# Tuning a minibinder against a Burkholderiales cupin

The only tryptophan in this target, a cupin type-2 domain-containing protein from Burkholderiales, sits in a loop at the binding site. Our 76-residue minibinder meets that loop, a proline-rich C-terminal stretch and a largely hydrophobic N-terminal helix.

Target: MKRTARVALATLIVAAASVAHAQGSGISRTEVLKQDVSVPGRQAVVARVEVPPHAVLGWHTHFGDEISYVTTGDLTLMVAGRPQQTVHAGGAFVVPAGIAHSVRNDGTTPVELVTVHVVDKGKPLATPASAPVATQ

Starting binder: GKIEIEELKSDDKLLRFKYHEDDDYFYFSVLEDKKEKLLQIFVYDEDNNLLKMKTYDLEKYPGVFDQVMDFVKENL

Backbone model:
Amino acid sequence: MKRTARVALATLIVAAASVAHAQGSGISRTEVLKQDVSVPGRQAVVARVEVPPHAVLGWHTHFGDEISYVTTGDLTLMVAGRPQQTVHAGGAFVVPAGIAHSVRNDGTTPVELVTVHVVDKGKPLATPASAPVATQ
Amino acid sequence: GKIEIEELKSDDKLLRFKYHEDDDYFYFSVLEDKKEKLLQIFVYDEDNNLLKMKTYDLEKYPGVFDQVMDFVKENL
């Protein structure tokens, strides 16, 4: 595994943007488990995620369900077709496969959560998406 | 070159491309949402591990999509 080349490439794309660019949203993600589950073709990916104050992770989808648990702070969650909601520490949520969603931290302290993605192997873990068109 | 464009939808500001370095392949998904004023870059390896997620505030950093396109064109 050539992790140095992967890091250098990701840094190169960020460096191709202007020098004035911040590190993007500042959200950090640490993968802690990647393991096949008993459903053929599926794997579980578990990560710890920190969302700094005012940070936004834009709309995106997964090729499988996300089951997430908020450990610290209050997470603002937007899921296509649902009203915006706040998930407090000790709360959890599910985002079904293929449903666009976005998270942000509207507070003044970091939000921490554990994300669990049960996704198709061989597919990207996350795919960026446009904000959904409002329905009547 | 080192880059192959996999999908480009200029009207939607969507770009997906593959970058290779020797035997390693990296996959990029770039999407600009002008309504939300955000640009997202997701980076994956050939096993679809998510290596990086970046969101750029386009009010602070306009033109990021064009900068990525310039980089891609230089490496086709």

All structures and effects on binding here are computed, not measured. Each candidate is built on and compared with the current lead, initially the starting binder. Mutations are always in the binder.

## 1. L31->V

L31, on strand 3, rests against target P128 and A129. Bottom line: much poorer predicted binding. No reliable pose emerges, possibly because valine is too short to reach this patch.

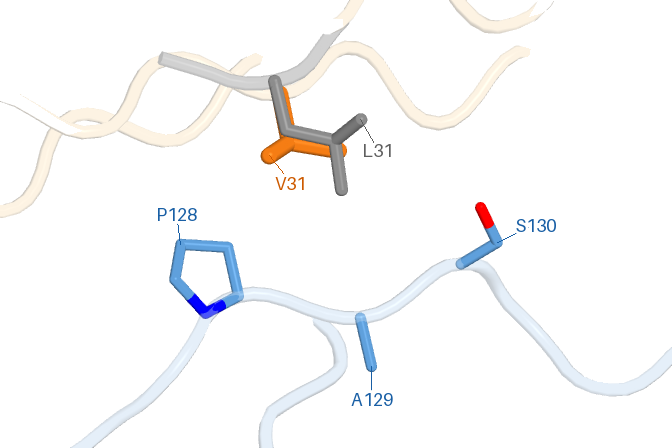
L31->V near target P128, A129 and S130, with the old side chain gray, the new one orange and target residues blue. Only one of the repeated predictions is pictured each time, with dashes for its possible hydrogen bonds; only those that persist from model to model count as bonds in the text.

## 2. L31->I

Isoleucine keeps the size of the leucine facing target P128 and A129. In simulations, this candidate is predicted to bind far less favorably than the current lead. Again the pose is uncertain. Both replacements branch at the beta carbon, so shape probably matters beyond size.

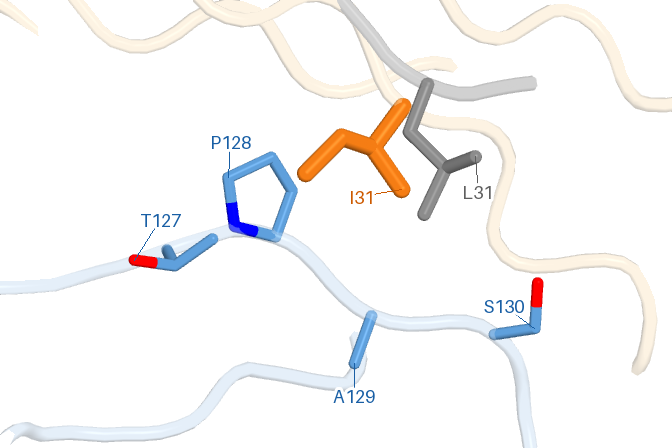
L31->I overlaid on the earlier pose, beside target T127 through S130.

## 3. D24->Q + L38->H + N48->S

D24 on strand 3 touches target K2, L38 on strand 4 grazes target V56 and G58, and loop residue N48 contacts target G122 through P124. A quick pass suggests no change in predicted binding, so the lead stays.

In a shifted pose, Q24 loses contact and H38 leans on target V56. Serine, also small and polar, preserves asparagine's hydrogen bond to the target G122 backbone.

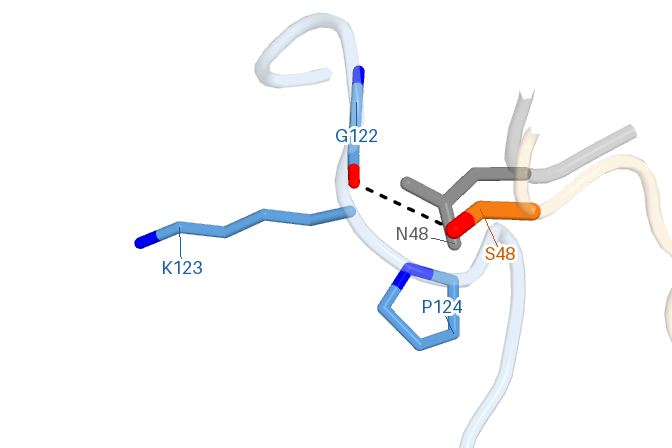
N48->S beside target G122, K123 and P124.

## 4. Y61->T

Loop residue Y61 lies against target A20 and A22. Predicted affinity stays about level. The pose shifts and threonine makes no lasting contact, suggesting the ring is dispensable. The lead is unchanged.

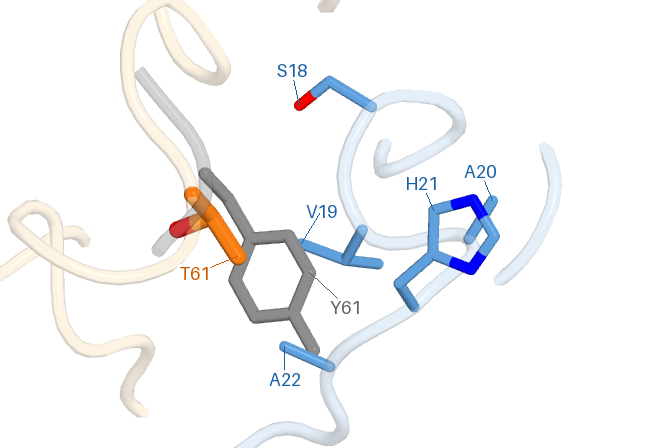
Y61->T beside target S18 through A22.

## 5. D33->K

D33, on strand 3, hydrogen-bonds to the backbone of target A131. This candidate is predicted to bind less strongly than the current lead. It has no dependable pose, perhaps because lysine cannot accept a hydrogen bond from a backbone NH as aspartate can.

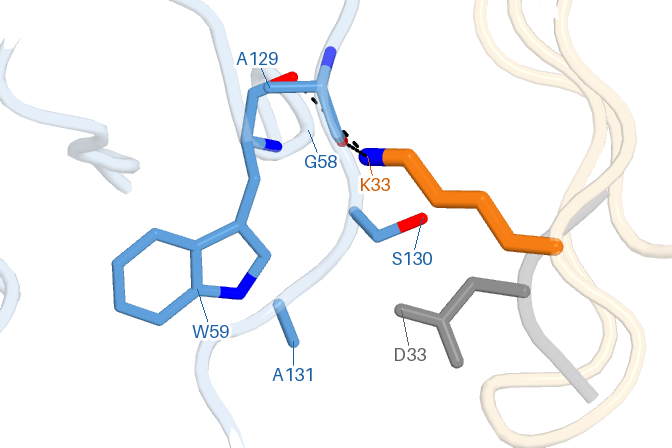
D33->K near target W59, S130 and A131.

## 6. D22->Q + D24->W + Y44->L

Loop residue D22 has no lasting contact, and D24 touches target K2. Y44, on strand 4, contacts target P124 and hydrogen-bonds to the target A126 backbone. The verdict is much poorer predicted binding. Without a reliable pose, the contacts cannot tell us which mutation is responsible.

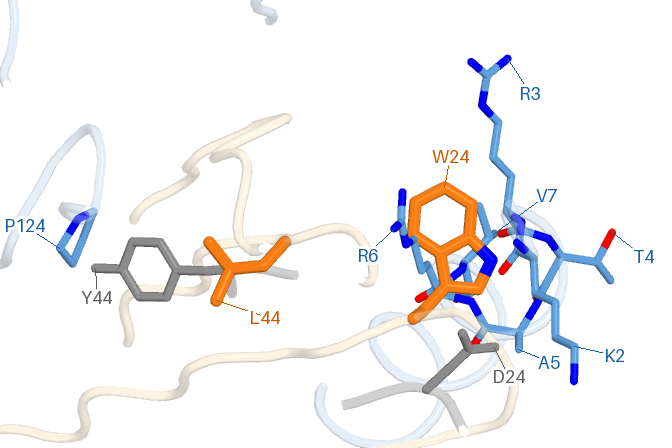
Y44->L and D24->W overlaid on the earlier pose, with target K2, R6 and P124.

## 7. L38->V + L51->I + F71->I

L38 brushes target V56 and G58, L51 on strand 5 grazes target R6, and F71 on helix 1 meets target I13 and A16. From simulations of the complex, this candidate is expected to bind less favorably than the current lead. Its pose is unresolved. Reduced hydrophobic coverage could contribute, but no mutation is isolated.

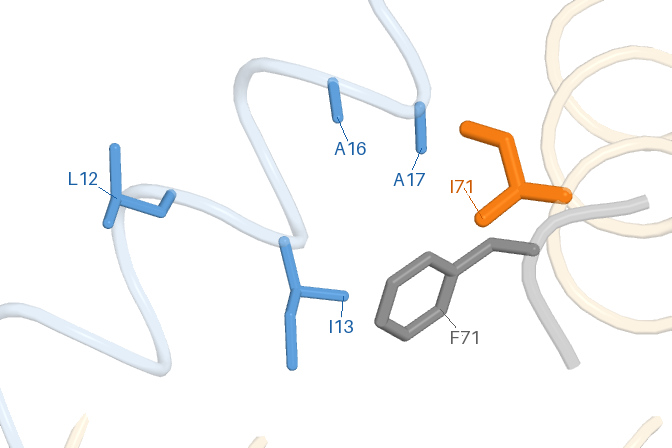
F71->I facing target L12, I13, A16 and A17.

## 8. Y44->W

Y44 lies against target P124 and A126, hydrogen-bonding to the latter's backbone. At a glance, the swap looks neutral for predicted binding and is not kept.

Tryptophan retains target P124 but loses the bond, while binder E21, I41 and V43 gain contacts with the target helix. These changes may offset one another.

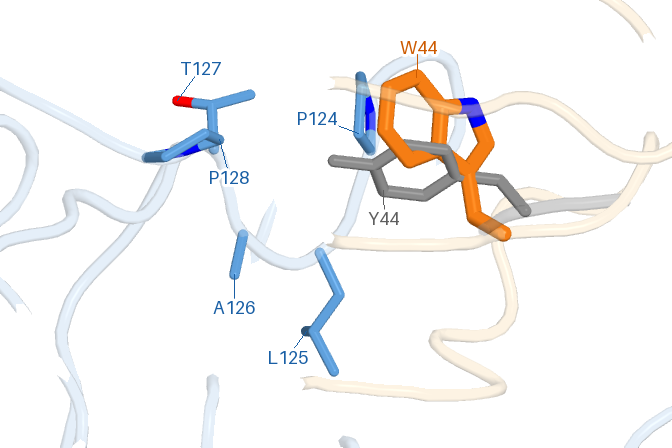
Y44->W alongside target P124 through P128.

## 9. K54->L

K54, on strand 5, touches target V14. Predicted affinity rises, and this candidate becomes the current lead.

Leucine makes no steady target contact. The pose shifts: binder Y19 gains target L12, while binder F26 and F71 lose target R6 and I13, respectively. The contacts offer no clear explanation, though removing a charge beside a hydrophobic helix may help.

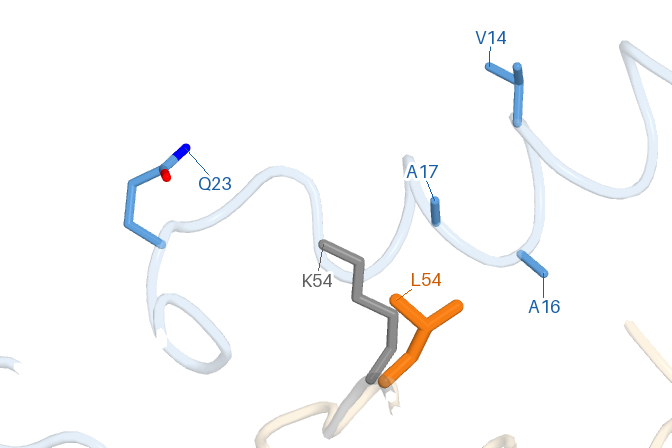
K54->L near target V14, A16, A17 and Q23.

## 10. Q40->I + Y44->N + L54->F

Q40, on strand 4, hydrogen-bonds to the backbones of target G58 and W59. Y44 contacts target P124 and A126, while L54 has no steady partner. Binding is predicted to be weaker than for the current lead.

I40 retains packing against target G58 and P128, but its side chain cannot hydrogen-bond. N44 and F54 only skim the target. Lost bonds and lost aromatic packing may both contribute.

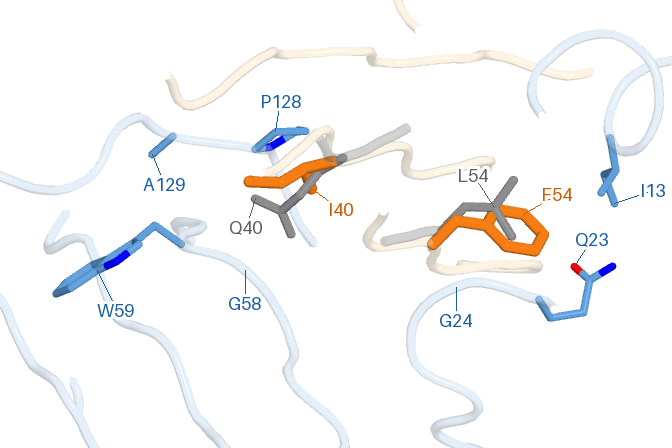
Q40->I and L54->F with target G24, G58, W59 and P128.

## 11. D33->N + E36->K + Y56->L

D33 bonds to the target A131 backbone, loop residue E36 grazes target W59 and A131, and Y56 on strand 5 meets target A20. Bottom line: far poorer predicted binding. No convincing pose results. Removing two nearby negative charges is one possible cause.

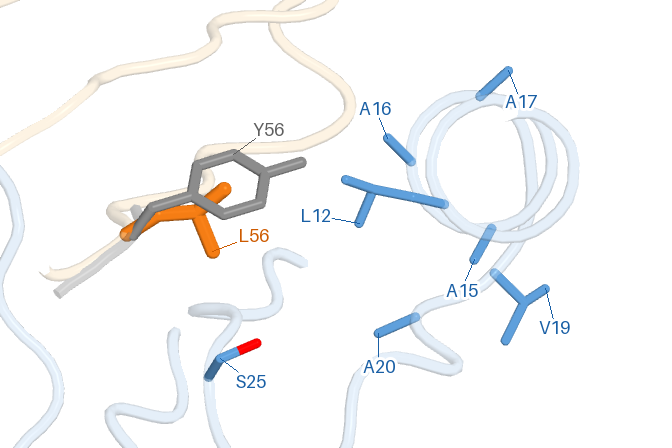
Y56->L near target A16, A17, V19 and A20.

## 12. Y56->F

This removes the hydroxyl from the ring touching target A20. As modelled, the candidate binds about as favorably as the current lead, which stays. Phenylalanine contacts target A17 instead, so the hydroxyl appears unnecessary.

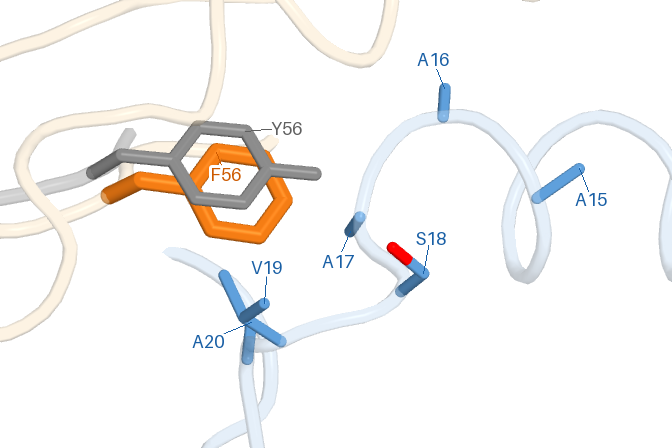
Y56->F beside target A15 through A20.

## 13. D33->E + F42->H + Y61->F

D33 and Y61 hydrogen-bond to the backbones of target A131 and A22, respectively. F42, on strand 4, nestles among target H60, A126, T127 and P128. The quick read is that this combination seems to hurt predicted binding badly.

No trustworthy pose remains. A polar histidine may suit F42's niche poorly, but the other mutations could also be responsible.

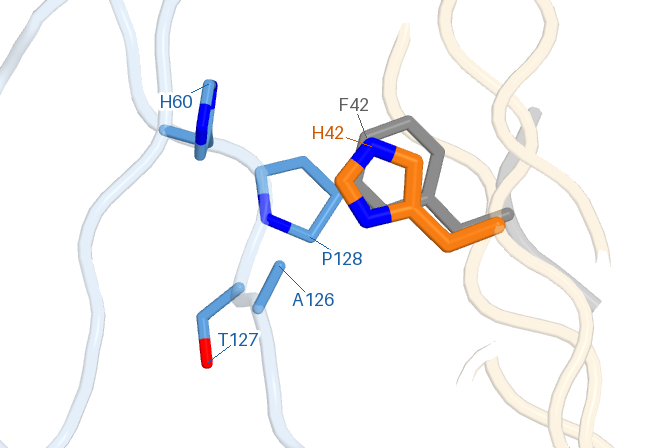
F42->H among target H60, A126, T127 and P128.

## 14. E21->A

E21, on strand 2, has no persistent target contact. Computed affinity holds roughly level, and the lead stays. Alanine touches target A5 while binder Y61 loses its packing against target A22, possibly an even trade.

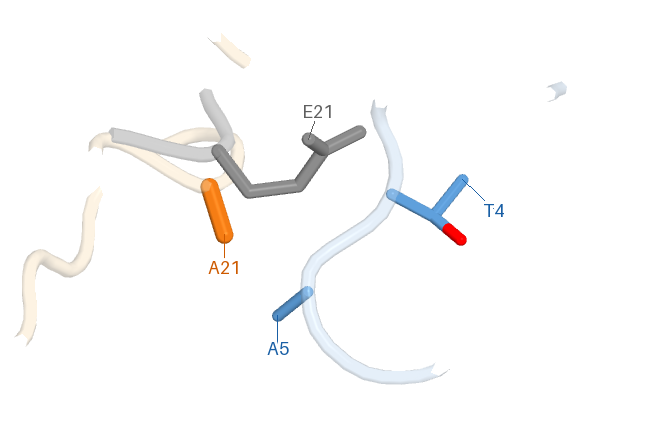
E21->A near target T4 and A5, with the old binder overlaid on the new pose.

## 15. Q40->N

Q40 sits against target G58 and P128 and bonds to the target G58 and W59 backbones. The candidate is predicted to bind more strongly and becomes the current lead.

Asparagine keeps the packing and the W59 bond. Binder T55 now bonds to the target G58 backbone, and binder D33 touches target S130. The shorter amide may let neighboring residues settle closer.

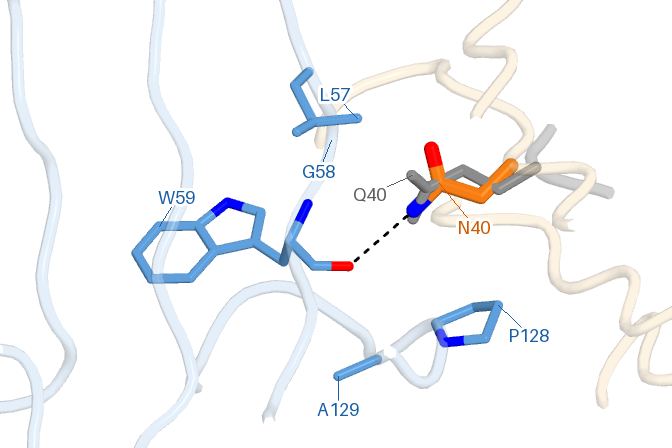
Q40->N beside target G58, W59 and P128.

## 16. F26->L + E36->D + V43->I

F26 on strand 3 contacts target R6, L9 and I13. E36 touches target A131, and V43 on strand 4 touches target A10. The upshot is improved predicted binding, so all three carry forward.

L26 meets target L9 and A10, I43 retains target A10, and D36 hydrogen-bonds to target W59. Binder K35 reaches target A131, and binder E46 forms a salt bridge with target R6. Helix fit and new polar contacts may both help, though no single mutation can take credit.

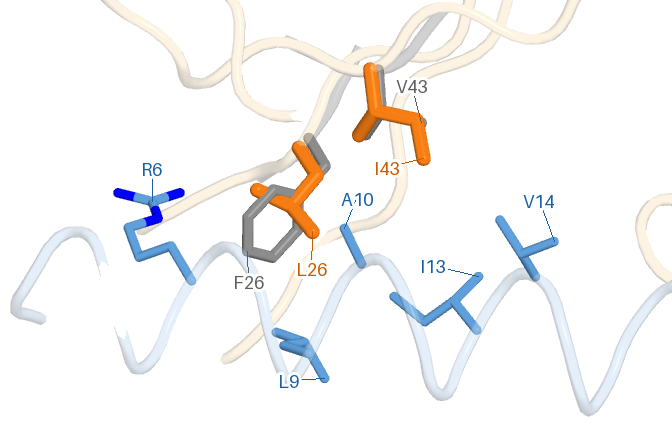
F26->L and V43->I facing target R6, L9, A10, I13 and V14.

## 17. Q67->K

Q67, on helix 1, lightly touches target A17, S18 and A20. In simulations, the candidate is predicted to bind about as favorably as the current lead and is not kept. Lysine merely brushes target A17, S18 and V19, probably too loosely to matter.

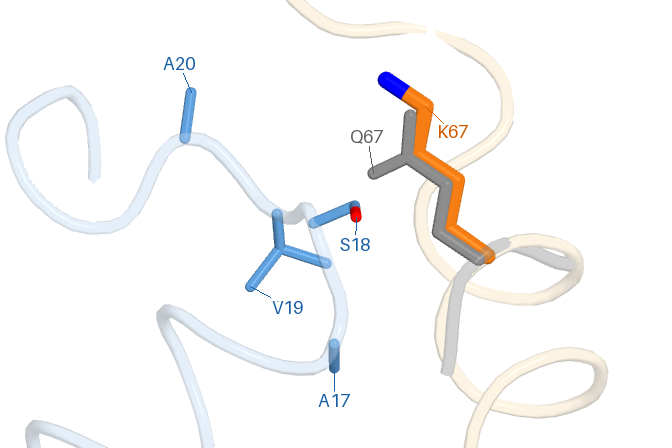
Q67->K beside target A17 through A20.

## 18. F42->Y

F42 is surrounded by target L57, H60, A126, T127 and P128. On a quick pass, adding a hydroxyl seems to hurt predicted binding severely. There is no reliable pose. The niche may lack room or a partner for a polar group, consistent with the histidine-containing candidate.

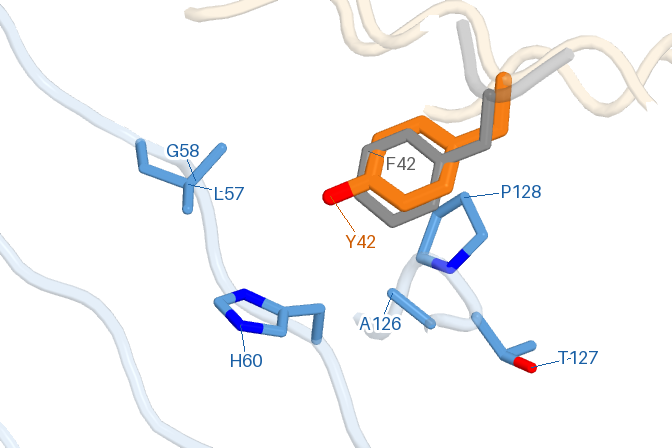
F42->Y among target L57, H60, A126, T127 and P128.

## What the target wants

The best design is candidate 16, carrying F26->L + E36->D + Q40->N + V43->I + K54->L. It is predicted to bind far better than the start, with a confidently modelled interface.

Final binder: GKIEIEELKSDDKLLRFKYHEDDDYLYFSVLEDKKDKLLNIFIYDEDNNLLKMLTYDLEKYPGVFDQVMDFVKENL

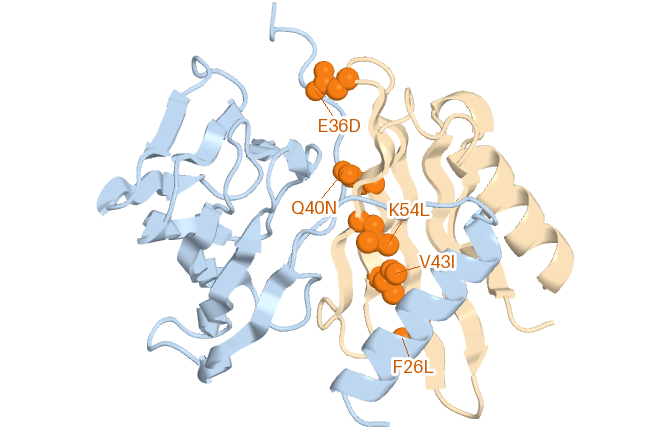
The final complex, with the target pale blue, the binder pale orange and the mutated side chains as orange spheres.

The predictions favor precisely shaped hydrophobic side chains around target P128: leucine at binder position 31 and phenylalanine at 42. At target W59 they favor short polar partners, N40 and possibly D36, whose contribution is not isolated. Aspartate is the best-supported choice at 33, near target A131, as is an aromatic ring at 44, against target P124.

Along the target helix, the models prefer leucine to lysine at 54, which contacts target V14 in the final complex. Binder L26 and I43 add nonpolar packing there, while binder D24 and E46 pair with target R6.

Avoid beta-branching at 31, polar rings at 42 and lysine at 33. Positions 21, 56, 61 and 67 look more forgiving, since the single mutations tried there leave predicted binding about level.